Nanobody recognition of an antitoxin VbhA domain-containing protein

The site on this antitoxin VbhA domain-containing protein, from the Rhizobium/Agrobacterium group, poses a mixed chemical problem. Its helices and an adjoining loop set aliphatic side chains among carboxylates, arginines and amides. A binder must cover the nonpolar surface while compensating any polar group that it deprives of water.

The target sequence is: MIHVVPPTRPVGHPDRTLDCEEALEKAVHALDTDETLSERDIEAKLIEGGLAAGWTRKELGTAIADLRRNAAVQMQRQAE

The starting binder, a nanobody (VHH) of 122 residues, is: QVQLQESGGGLVQPGGSLRLSCAASGFIGRDTLMSWVRQAPGEGREWVSSIFVPFGDKYYADSVKGRFTIARDNVKNTLYLLMDSLKSDDTAVYYCAKTDLELVRGTSSTYWGQGTQVTVSS

This is the structural model for those sequences.
């Protein structure tokens, strides 16, 4: 099971969403050594580890979507 | 330290196809945007296609959409660009690029290969 940094702030705190994104980005870095995982497996492991750490499924889904959106923004900036 | 080496370029007739490869030595990591960028003689660099490695999201420039396909083989640590329906406008040096992202902080670092020449003769 992948380790995800648990929440330290209560639900509704303005920084909680950013904390979730940071926790998931760190977890992706920890998966860097397992080259056999597919993209679908990575998302499933992030959700599984995040639920185990105490994040809600809604928060995890939002955070994964935000990470994807941020990557697309960085790609567009590089294309300019 | 990662090193990128492109191959698969060459001379092809209009309407033809090529497959470019980018072999990476060293660890690519999963927090990475891998890209193909091309440069025609006397022009600036033009972004062609990218893949966001963790989730496999793929992106294409409008000029190549529907004709080019980006793909990655995790086991071989290799990035591909499958180019179909080639036109004279596609003539360029094609570079592979690896961009390490810190998505929350919004910073990035990019590493480039040496390039491979694609020539579409009329």
């Amino acid at each position: 099971m992948i380790h995800v940094v648990p929440p330290t702030r209560p639900v509704g705190h303005p920084d909680r969403t950013l904390d979730c994104e940071e926790a998931l980005e760190k977890a992706v870095h920890a998966l860097d050594t397992d080259e056999t995982l597919s993209e679908r497996d990575i998302e499933a492991k992030l959700i599984e580890g995040g639920l185990a750490a105490g994040w809600t499924r809604k928060e995890l889904g939002t955070a994964i979507a935000d990470l994807r959106r941020n990557a697309a923004v960085q790609m567009q900036r590089q294309a300019e | 330290q990662v090193q990128l080496q492109e191959s698969g370029g060459g001379l092809v007739q209009p309407g033809g196809s090529l497959r470019l490869s980018c072999a990476a030595s060293g660890f690519i990591g999963r927090d990475t945007l891998m890209s193909w960028v091309r440069q025609a003689p006397g022009e600036g660099r033009e972004w062609v296609s990218s893949i966001f490695v963790p989730f496999g999201d793929k992106y294409y420039a409008d000029s190549v959409k529907g004709r080019f396909t980006i793909a990655r083989d995790n086991v071989k640590n290799t990035l591909y660009l499958l180019m179909d329906s080639l036109k004279s406008d596609d003539t360029a040096v094609y570079y592979c690029a690896k961009t390490d992202l810190e998505l929350v902080r919004g910073t990035s670092s990019t590493y480039w290969g040496q390039g491979t020449q694609v020539t579409v003769s009329s």

All structures and binding effects here are computational predictions, with no experimental measurement behind them. Numbering runs sequentially along each chain and follows no antibody convention. Each candidate carries substitutions in the binder and is compared with the baseline, the best design so far, which changes only where stated.

1. The predicted affinity for Phe27→Tyr + Asp57→Asn is compromised. In the baseline, Phe27 of CDR1 lies against target Asp32, and Asp57 of CDR2 forms a salt bridge with target Arg68. The candidate adds a hydroxyl to the first and removes the charge of the second, but cannot be placed reliably on the target, so its contacts are unknown.

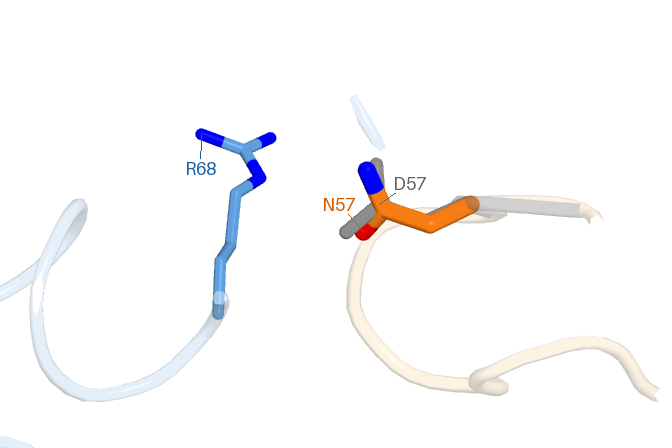
Asp57→Asn, overlaid on the baseline pose beside target Arg68, with the old side chain gray, the new one orange and the target blue. Throughout, dashed lines are the polar contacts of just the one model drawn; a bond that most other predictions lack is treated as absent in the text.

2. With Val53→Lys + Leu103→Lys applied, binding is expected to be reduced. Val53 of CDR2 only grazes target Glu39, whereas Leu103 of CDR3 rests on target Leu67, Asn70 and Ala71 and hydrogen-bonds through its backbone to Glu25. No dependable pose emerges; placing a charge on that largely nonpolar patch is a plausible cost.

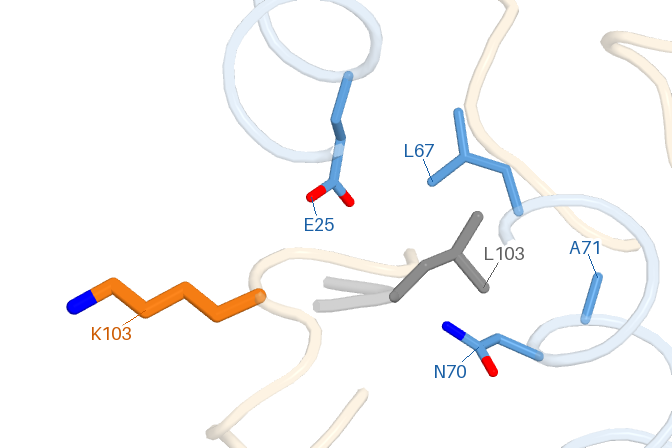
Leu103→Lys, overlaid on the baseline pose among target Glu25, Leu67, Asn70 and Ala71.

3. For Asp57→Tyr + Ser108→Tyr, computed binding is lower. The charge that pairs with target Arg68 is removed, and a large ring replaces a CDR3 serine at the fringe of target Gln74 and Gln78. Crowding is possible at either position, but the pose is too uncertain to tell.

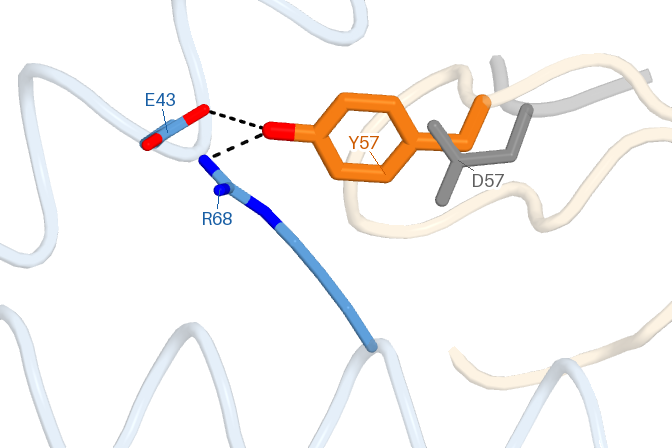
Asp57→Tyr with target Glu43 and Arg68.

4. The predicted affinity for Phe55→Gln + Tyr59→Phe is compromised. In CDR2, Phe55 covers target Glu43, Leu46, Ile64 and Arg68, while Tyr59 meets target Ala72 and Met75. The candidate has no trustworthy placement. Exchanging a ring for a polar amide seems the greater disturbance, although the lost hydroxyl may also matter.

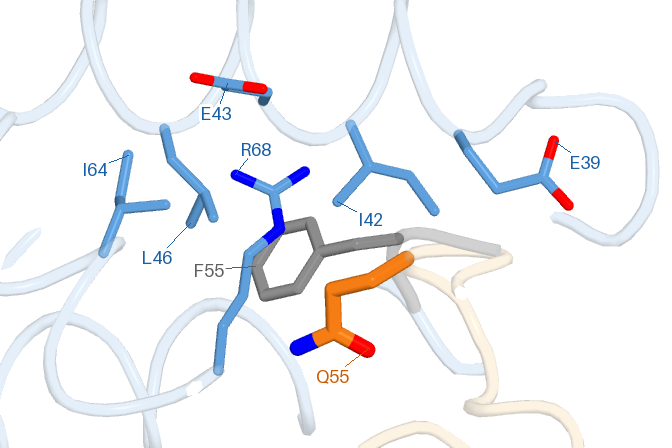
Phe55→Gln, overlaid on the baseline pose near target Glu43, Leu46, Ile64 and Arg68.

5. With Asp31→Asn + Leu33→Pro applied, modelled binding is reduced. In CDR1, Asp31 sits near the like charge of target Glu25, and Leu33 contacts target Met75. Asparagine should relieve the repulsion, but proline restricts the backbone and may outweigh that relief. No reliable pose is available to check this.

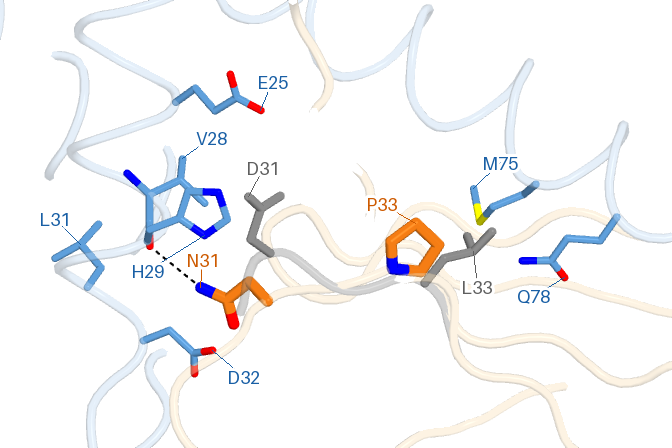
Asp31→Asn + Leu33→Pro near target Glu25, His29, Met75 and Gln78.

6. For Asp31→Lys + Phe52→Leu, predicted binding is roughly steady. Lys31 turns the repulsion with target Glu25 into a salt bridge and also touches His29. Leu52 of CDR2 keeps the contact with target Ala71 and adds Arg68, but binder Pro54 and Leu101 lose their hold on target Val28 and Ala71, respectively. Gains and losses may cancel, and neither substitution is retained.

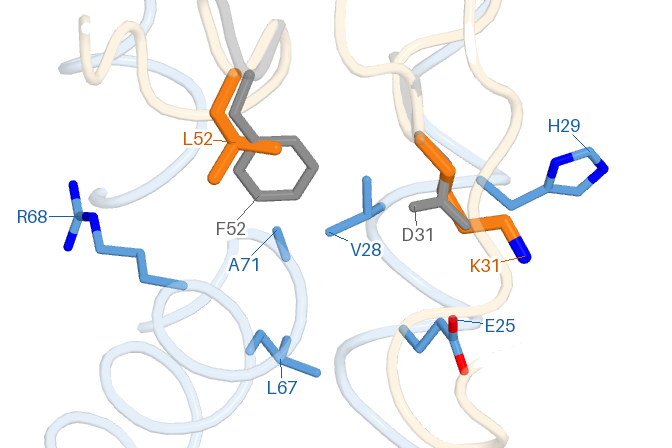
Asp31→Lys + Phe52→Leu near target Glu25, His29, Arg68 and Ala71.

7. The predicted affinity for Pro54→Met + Thr99→Ser is improved. Met54 of CDR2 lies on target Val28, as proline does. Ser99 of CDR3 keeps the hydrogen bond to target Gln78 without threonine's packing. Binder Ser35 now also bonds to Gln78 and binder Ser50 meets target Met75, although binder Tyr59 leaves target Ala72. A flexible side chain at one position and a smaller one at the other may let the surfaces settle together. Both substitutions enter the baseline.

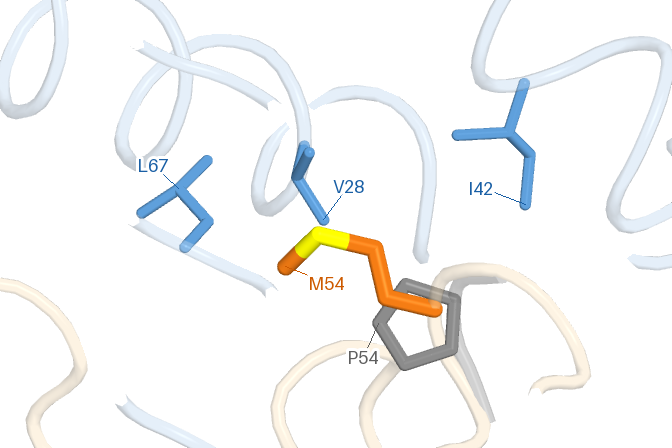
Pro54→Met with target Val28, Ile42 and Leu67.

8. With Arg30→Tyr + Asp57→Gly applied, binding is expected to be enhanced. Arg30 of CDR1 touches target Val28 and Ile42 and hydrogen-bonds to the target loop at Leu31, Asp32, Asp34 and Leu37. Tyr30 instead lies against target Leu31, Thr33, Leu37 and Ile42 and bonds to the backbone of Glu35 and Leu37. A ring with a polar tip seems suited to this mixture of aliphatic side chains and exposed backbone. Binder Asp31 also escapes the nearby charges of target Glu25 and Asp32. Gly57 makes no lasting contact, so the salt bridge to target Arg68 is dispensable in this setting. The pair is carried forward.

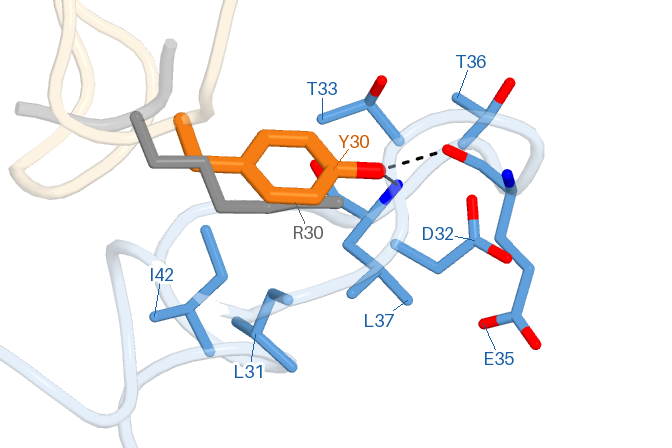
Arg30→Tyr with target Leu31, Thr33, Glu35, Leu37 and Ile42.

9. For Gly29→Ser + Gly56→Pro, computed binding is much lower. Position 29 of CDR1 stays marginal, with serine brushing target His29 as well as Thr33. Gly56 of CDR2 makes a backbone hydrogen bond to target Glu39 that disappears with proline, which has no amide hydrogen, and binder Phe55 loses target Ala71. The missing bond is a likely contributor.

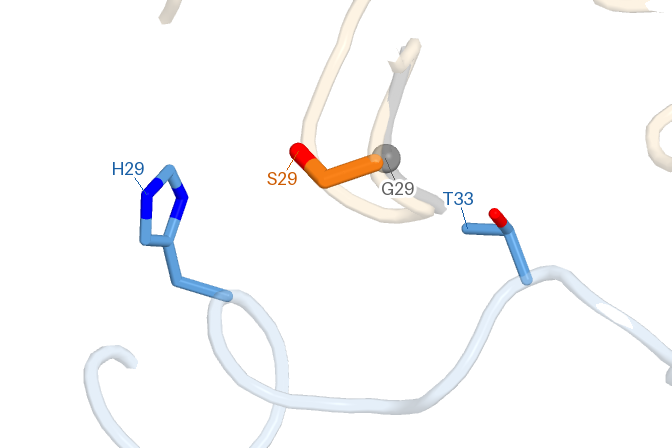
Gly29→Ser with target His29 and Thr33.

10. The predicted affinity for Gly56→Pro + Gly106→Gln is severely compromised. Both glycines bond through their backbones, Gly56 to target Glu39 and Gly106 of CDR3 to target Gln74 and Arg77. The candidate cannot be positioned with confidence. Proline is again suspect, but this pair alone cannot apportion the loss.

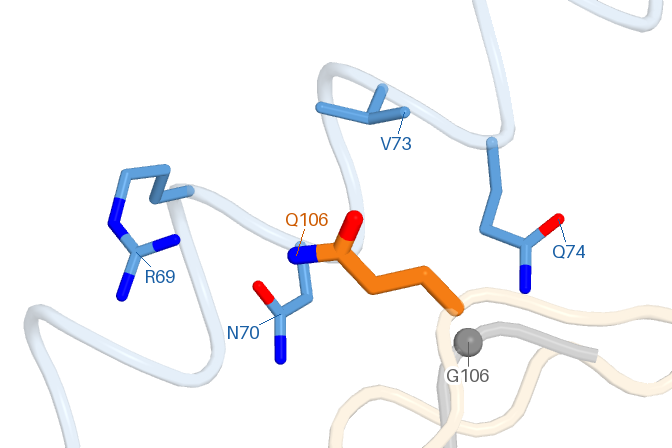
Gly106→Gln, overlaid on the baseline pose near target Arg69, Asn70, Val73 and Gln74.

11. With Asp100→Glu + Gly106→Gln applied, modelled binding is enhanced. Neither acid at position 100 of CDR3 holds a steady contact. Gln106 trades glycine's backbone bonds for packing against target Asn70, while binder Ser108 gains a hydrogen bond to target Gln78 and binder Leu101 leaves target Gln74. Glutamine is thus acceptable here, which points to proline in the preceding candidate, though an indirect benefit from Glu100 cannot be excluded. Both substitutions join the baseline.

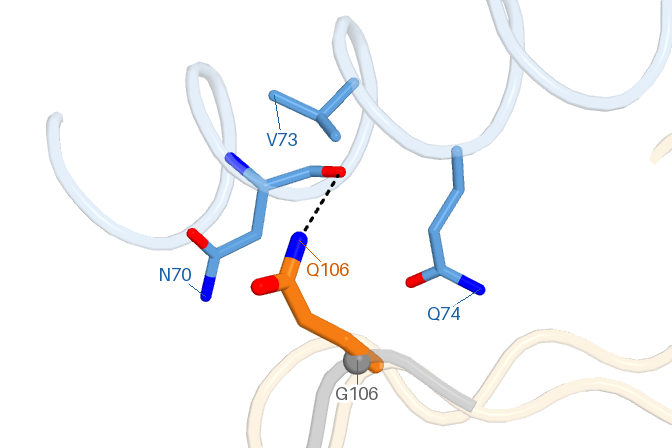
Gly106→Gln with target Asn70, Val73 and Gln74.

12. For Gly29→Ser + Thr107→Gly, predicted binding is much lower. Both positions remain peripheral, 29 near target Thr33 and 107, in CDR3, near target Gln74. Despite some new packing elsewhere, binder Phe27 loses target Thr33, and binder Gly56 and Ser108 lose their bonds to target Glu39 and Gln78. Removing one glycine and adding another may change the shapes the loops prefer.

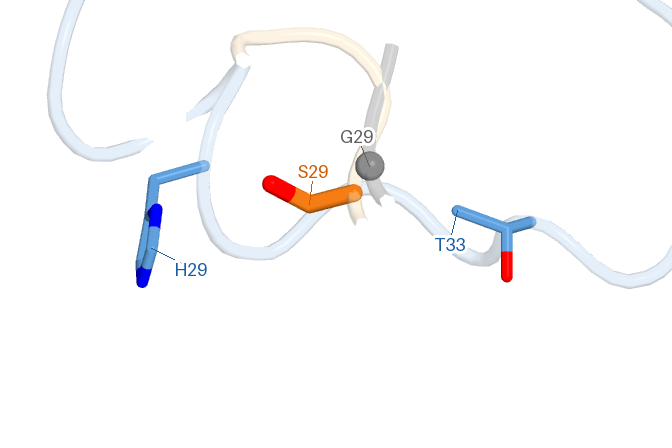
Gly29→Ser beside target His29 and Thr33.

13. The computed affinity for Asp31→Leu + Gln106→Gly is severely compromised. In this baseline, binder Asp31 hydrogen-bonds to target His29; leucine offers only packing, against target Glu25, Val28 and His29. Gly106 recovers its bonds to target Gln74 and Arg77 but gives up Asn70, and binder Gly56 and Ser108 again lose their hydrogen bonds. The added nonpolar contact apparently does not repay these losses.

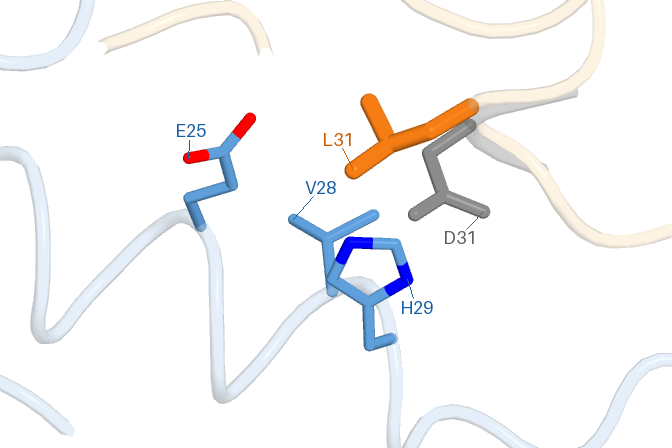
Asp31→Leu with target Glu25, Val28 and His29.

14. With Leu33→Ala + Glu102→Tyr applied, binding is expected to be greatly reduced. Ala33 still reaches target Met75, and Tyr102 of CDR3, like the glutamate, only skims target Glu25 and Gln74. The binder shifts, however, and its Phe27, Gly56 and Ser108 lose their interactions with target Thr33, Glu39 and Gln78. The local contacts do not reveal which substitution moves it.

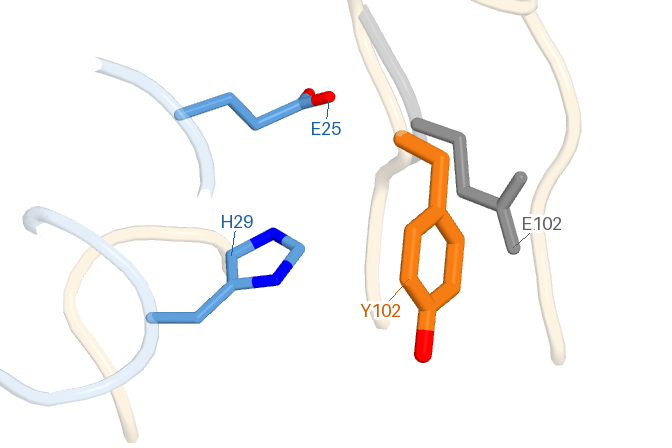
Glu102→Tyr with target Glu25 and His29.

15. For Gly56→Pro + Thr107→Gly, modelled binding is much lower. Proline again forfeits the backbone bond to target Glu39. Gly107 loses even threonine's slight contact with target Gln74, and its neighbour Ser108 no longer bonds to target Gln78. Polar anchors in both CDR2 and CDR3 appear to suffer.

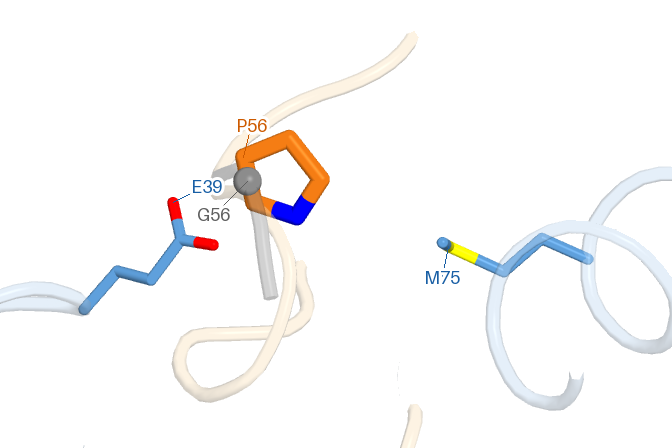
Gly56→Pro with target Glu39 and Met75.

16. The predicted affinity for Val53→Gly + Glu102→Tyr is severely compromised. Binder Val53 lies at the edge of target Leu37, Glu39 and Ile42, and binder Glu102 at the edge of target Glu25 and Gln74. The candidate yields no credible pose, and such slight contacts do not explain so large a loss.

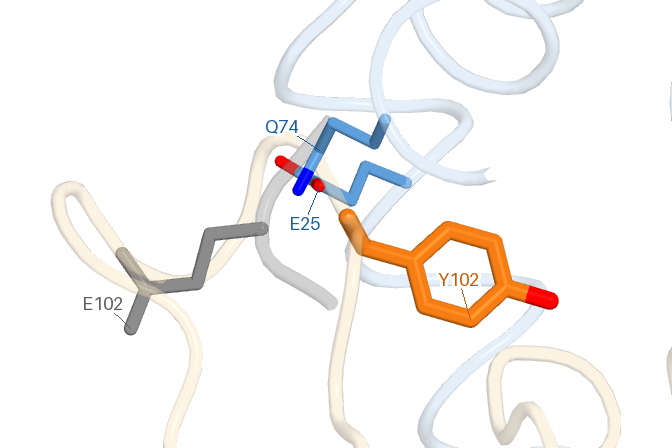
Glu102→Tyr, overlaid on the baseline pose near target Glu25 and Gln74.

17. With Glu102→Tyr + Thr107→Gly applied, computed binding is greatly reduced. Both original residues sit near target Gln74 with little direct contact, and the candidate's placement is unresolved. A bulky ring and a flexible glycine together may disturb the conformation of CDR3.

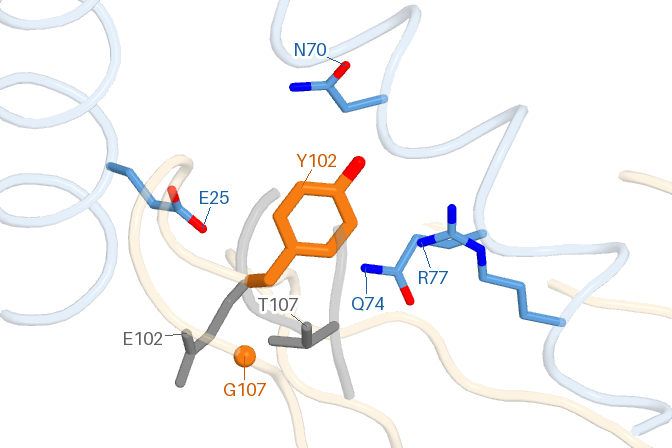
Glu102→Tyr + Thr107→Gly with target Glu25, Asn70, Gln74 and Arg77.

18. For Val53→Gly + Thr107→Gly, predicted binding is much lower. Gly53 still grazes target Ile42 and Gly107 target Gln74, and the wider interface is unchanged, so contacts offer little explanation. Replacing β-branched residues with glycine may raise the entropic cost of ordering the loops.

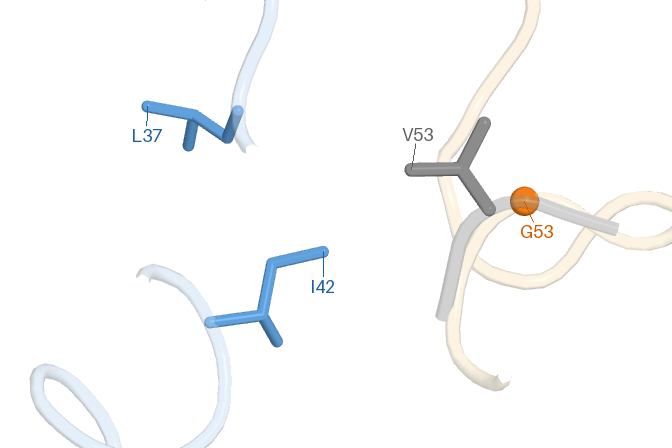
Val53→Gly with target Leu37 and Ile42.

19. The modelled affinity for Asp31→Leu + Thr107→Gly is severely compromised. Leucine exchanges the hydrogen bond to target His29 for contact with Val28, Gly107 has no steady partner, and the pose shifts. Some new packing forms, but binder Tyr30 loses its bond to target Glu35, and binder Phe52 and Phe55 lose target Met75 and Leu67. Either substitution could be responsible.

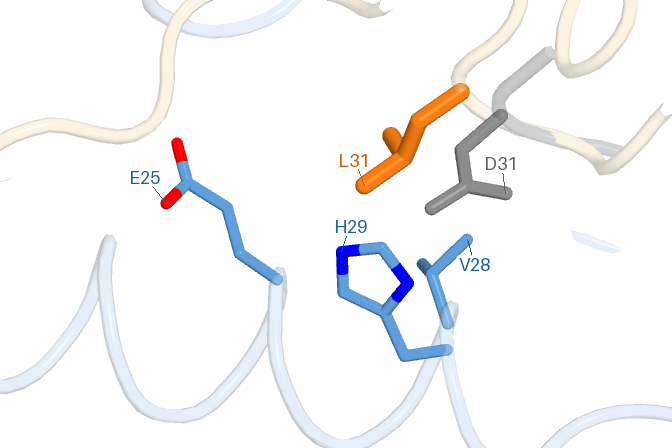
Asp31→Leu beside target Glu25, Val28 and His29.

The best design overall is candidate 11, which carries Arg30→Tyr + Pro54→Met + Asp57→Gly + Thr99→Ser + Asp100→Glu + Gly106→Gln. It is predicted to bind far better than the starting design, and its interface is modelled with confidence.

Its sequence is: QVQLQESGGGLVQPGGSLRLSCAASGFIGYDTLMSWVRQAPGEGREWVSSIFVMFGGKYYADSVKGRFTIARDNVKNTLYLLMDSLKSDDTAVYYCAKSELELVRQTSSTYWGQGTQVTVSS

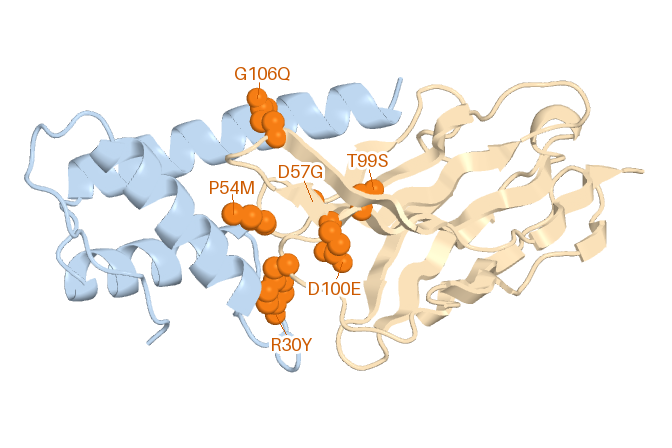
The final complex, with the target pale blue, the binder pale orange and the side chains that differ from the start as orange spheres.

The predictions favor a binder that combines nonpolar cover with well-placed hydrogen bonds. In CDR1, that means Tyr30 against the side chains and backbone of the target loop, an aromatic Phe27 on target Thr33, and a polar Asp31 bonded to target His29. The helices call for hydrophobic side chains: binder Leu33, Phe52 and Tyr59 around target Met75, binder Met54 on target Val28, binder Phe55 and Leu103 on target Leu67 and Ala71, and binder Val104 by target Leu18. Small hydroxyl residues at binder positions 99 and 108 serve target Gln78, and binder Gln106 lies on target Asn70. The target's Glu39 and Glu25 are met by the binder's backbone, at Gly56 and at positions 103 and 104, respectively, with no salt bridge in the final interface.

The predictions disfavor proline at binder position 56, charged or polar replacements for Leu103 and Phe55, leucine at 31, and proline or alanine at 33. They also favor keeping Gly29, Val53, Glu102 and Thr107, which hardly touch the target but may shape the loops that do. Because every substitution is tested with a partner, these preferences are firmer for the combinations than for any single residue.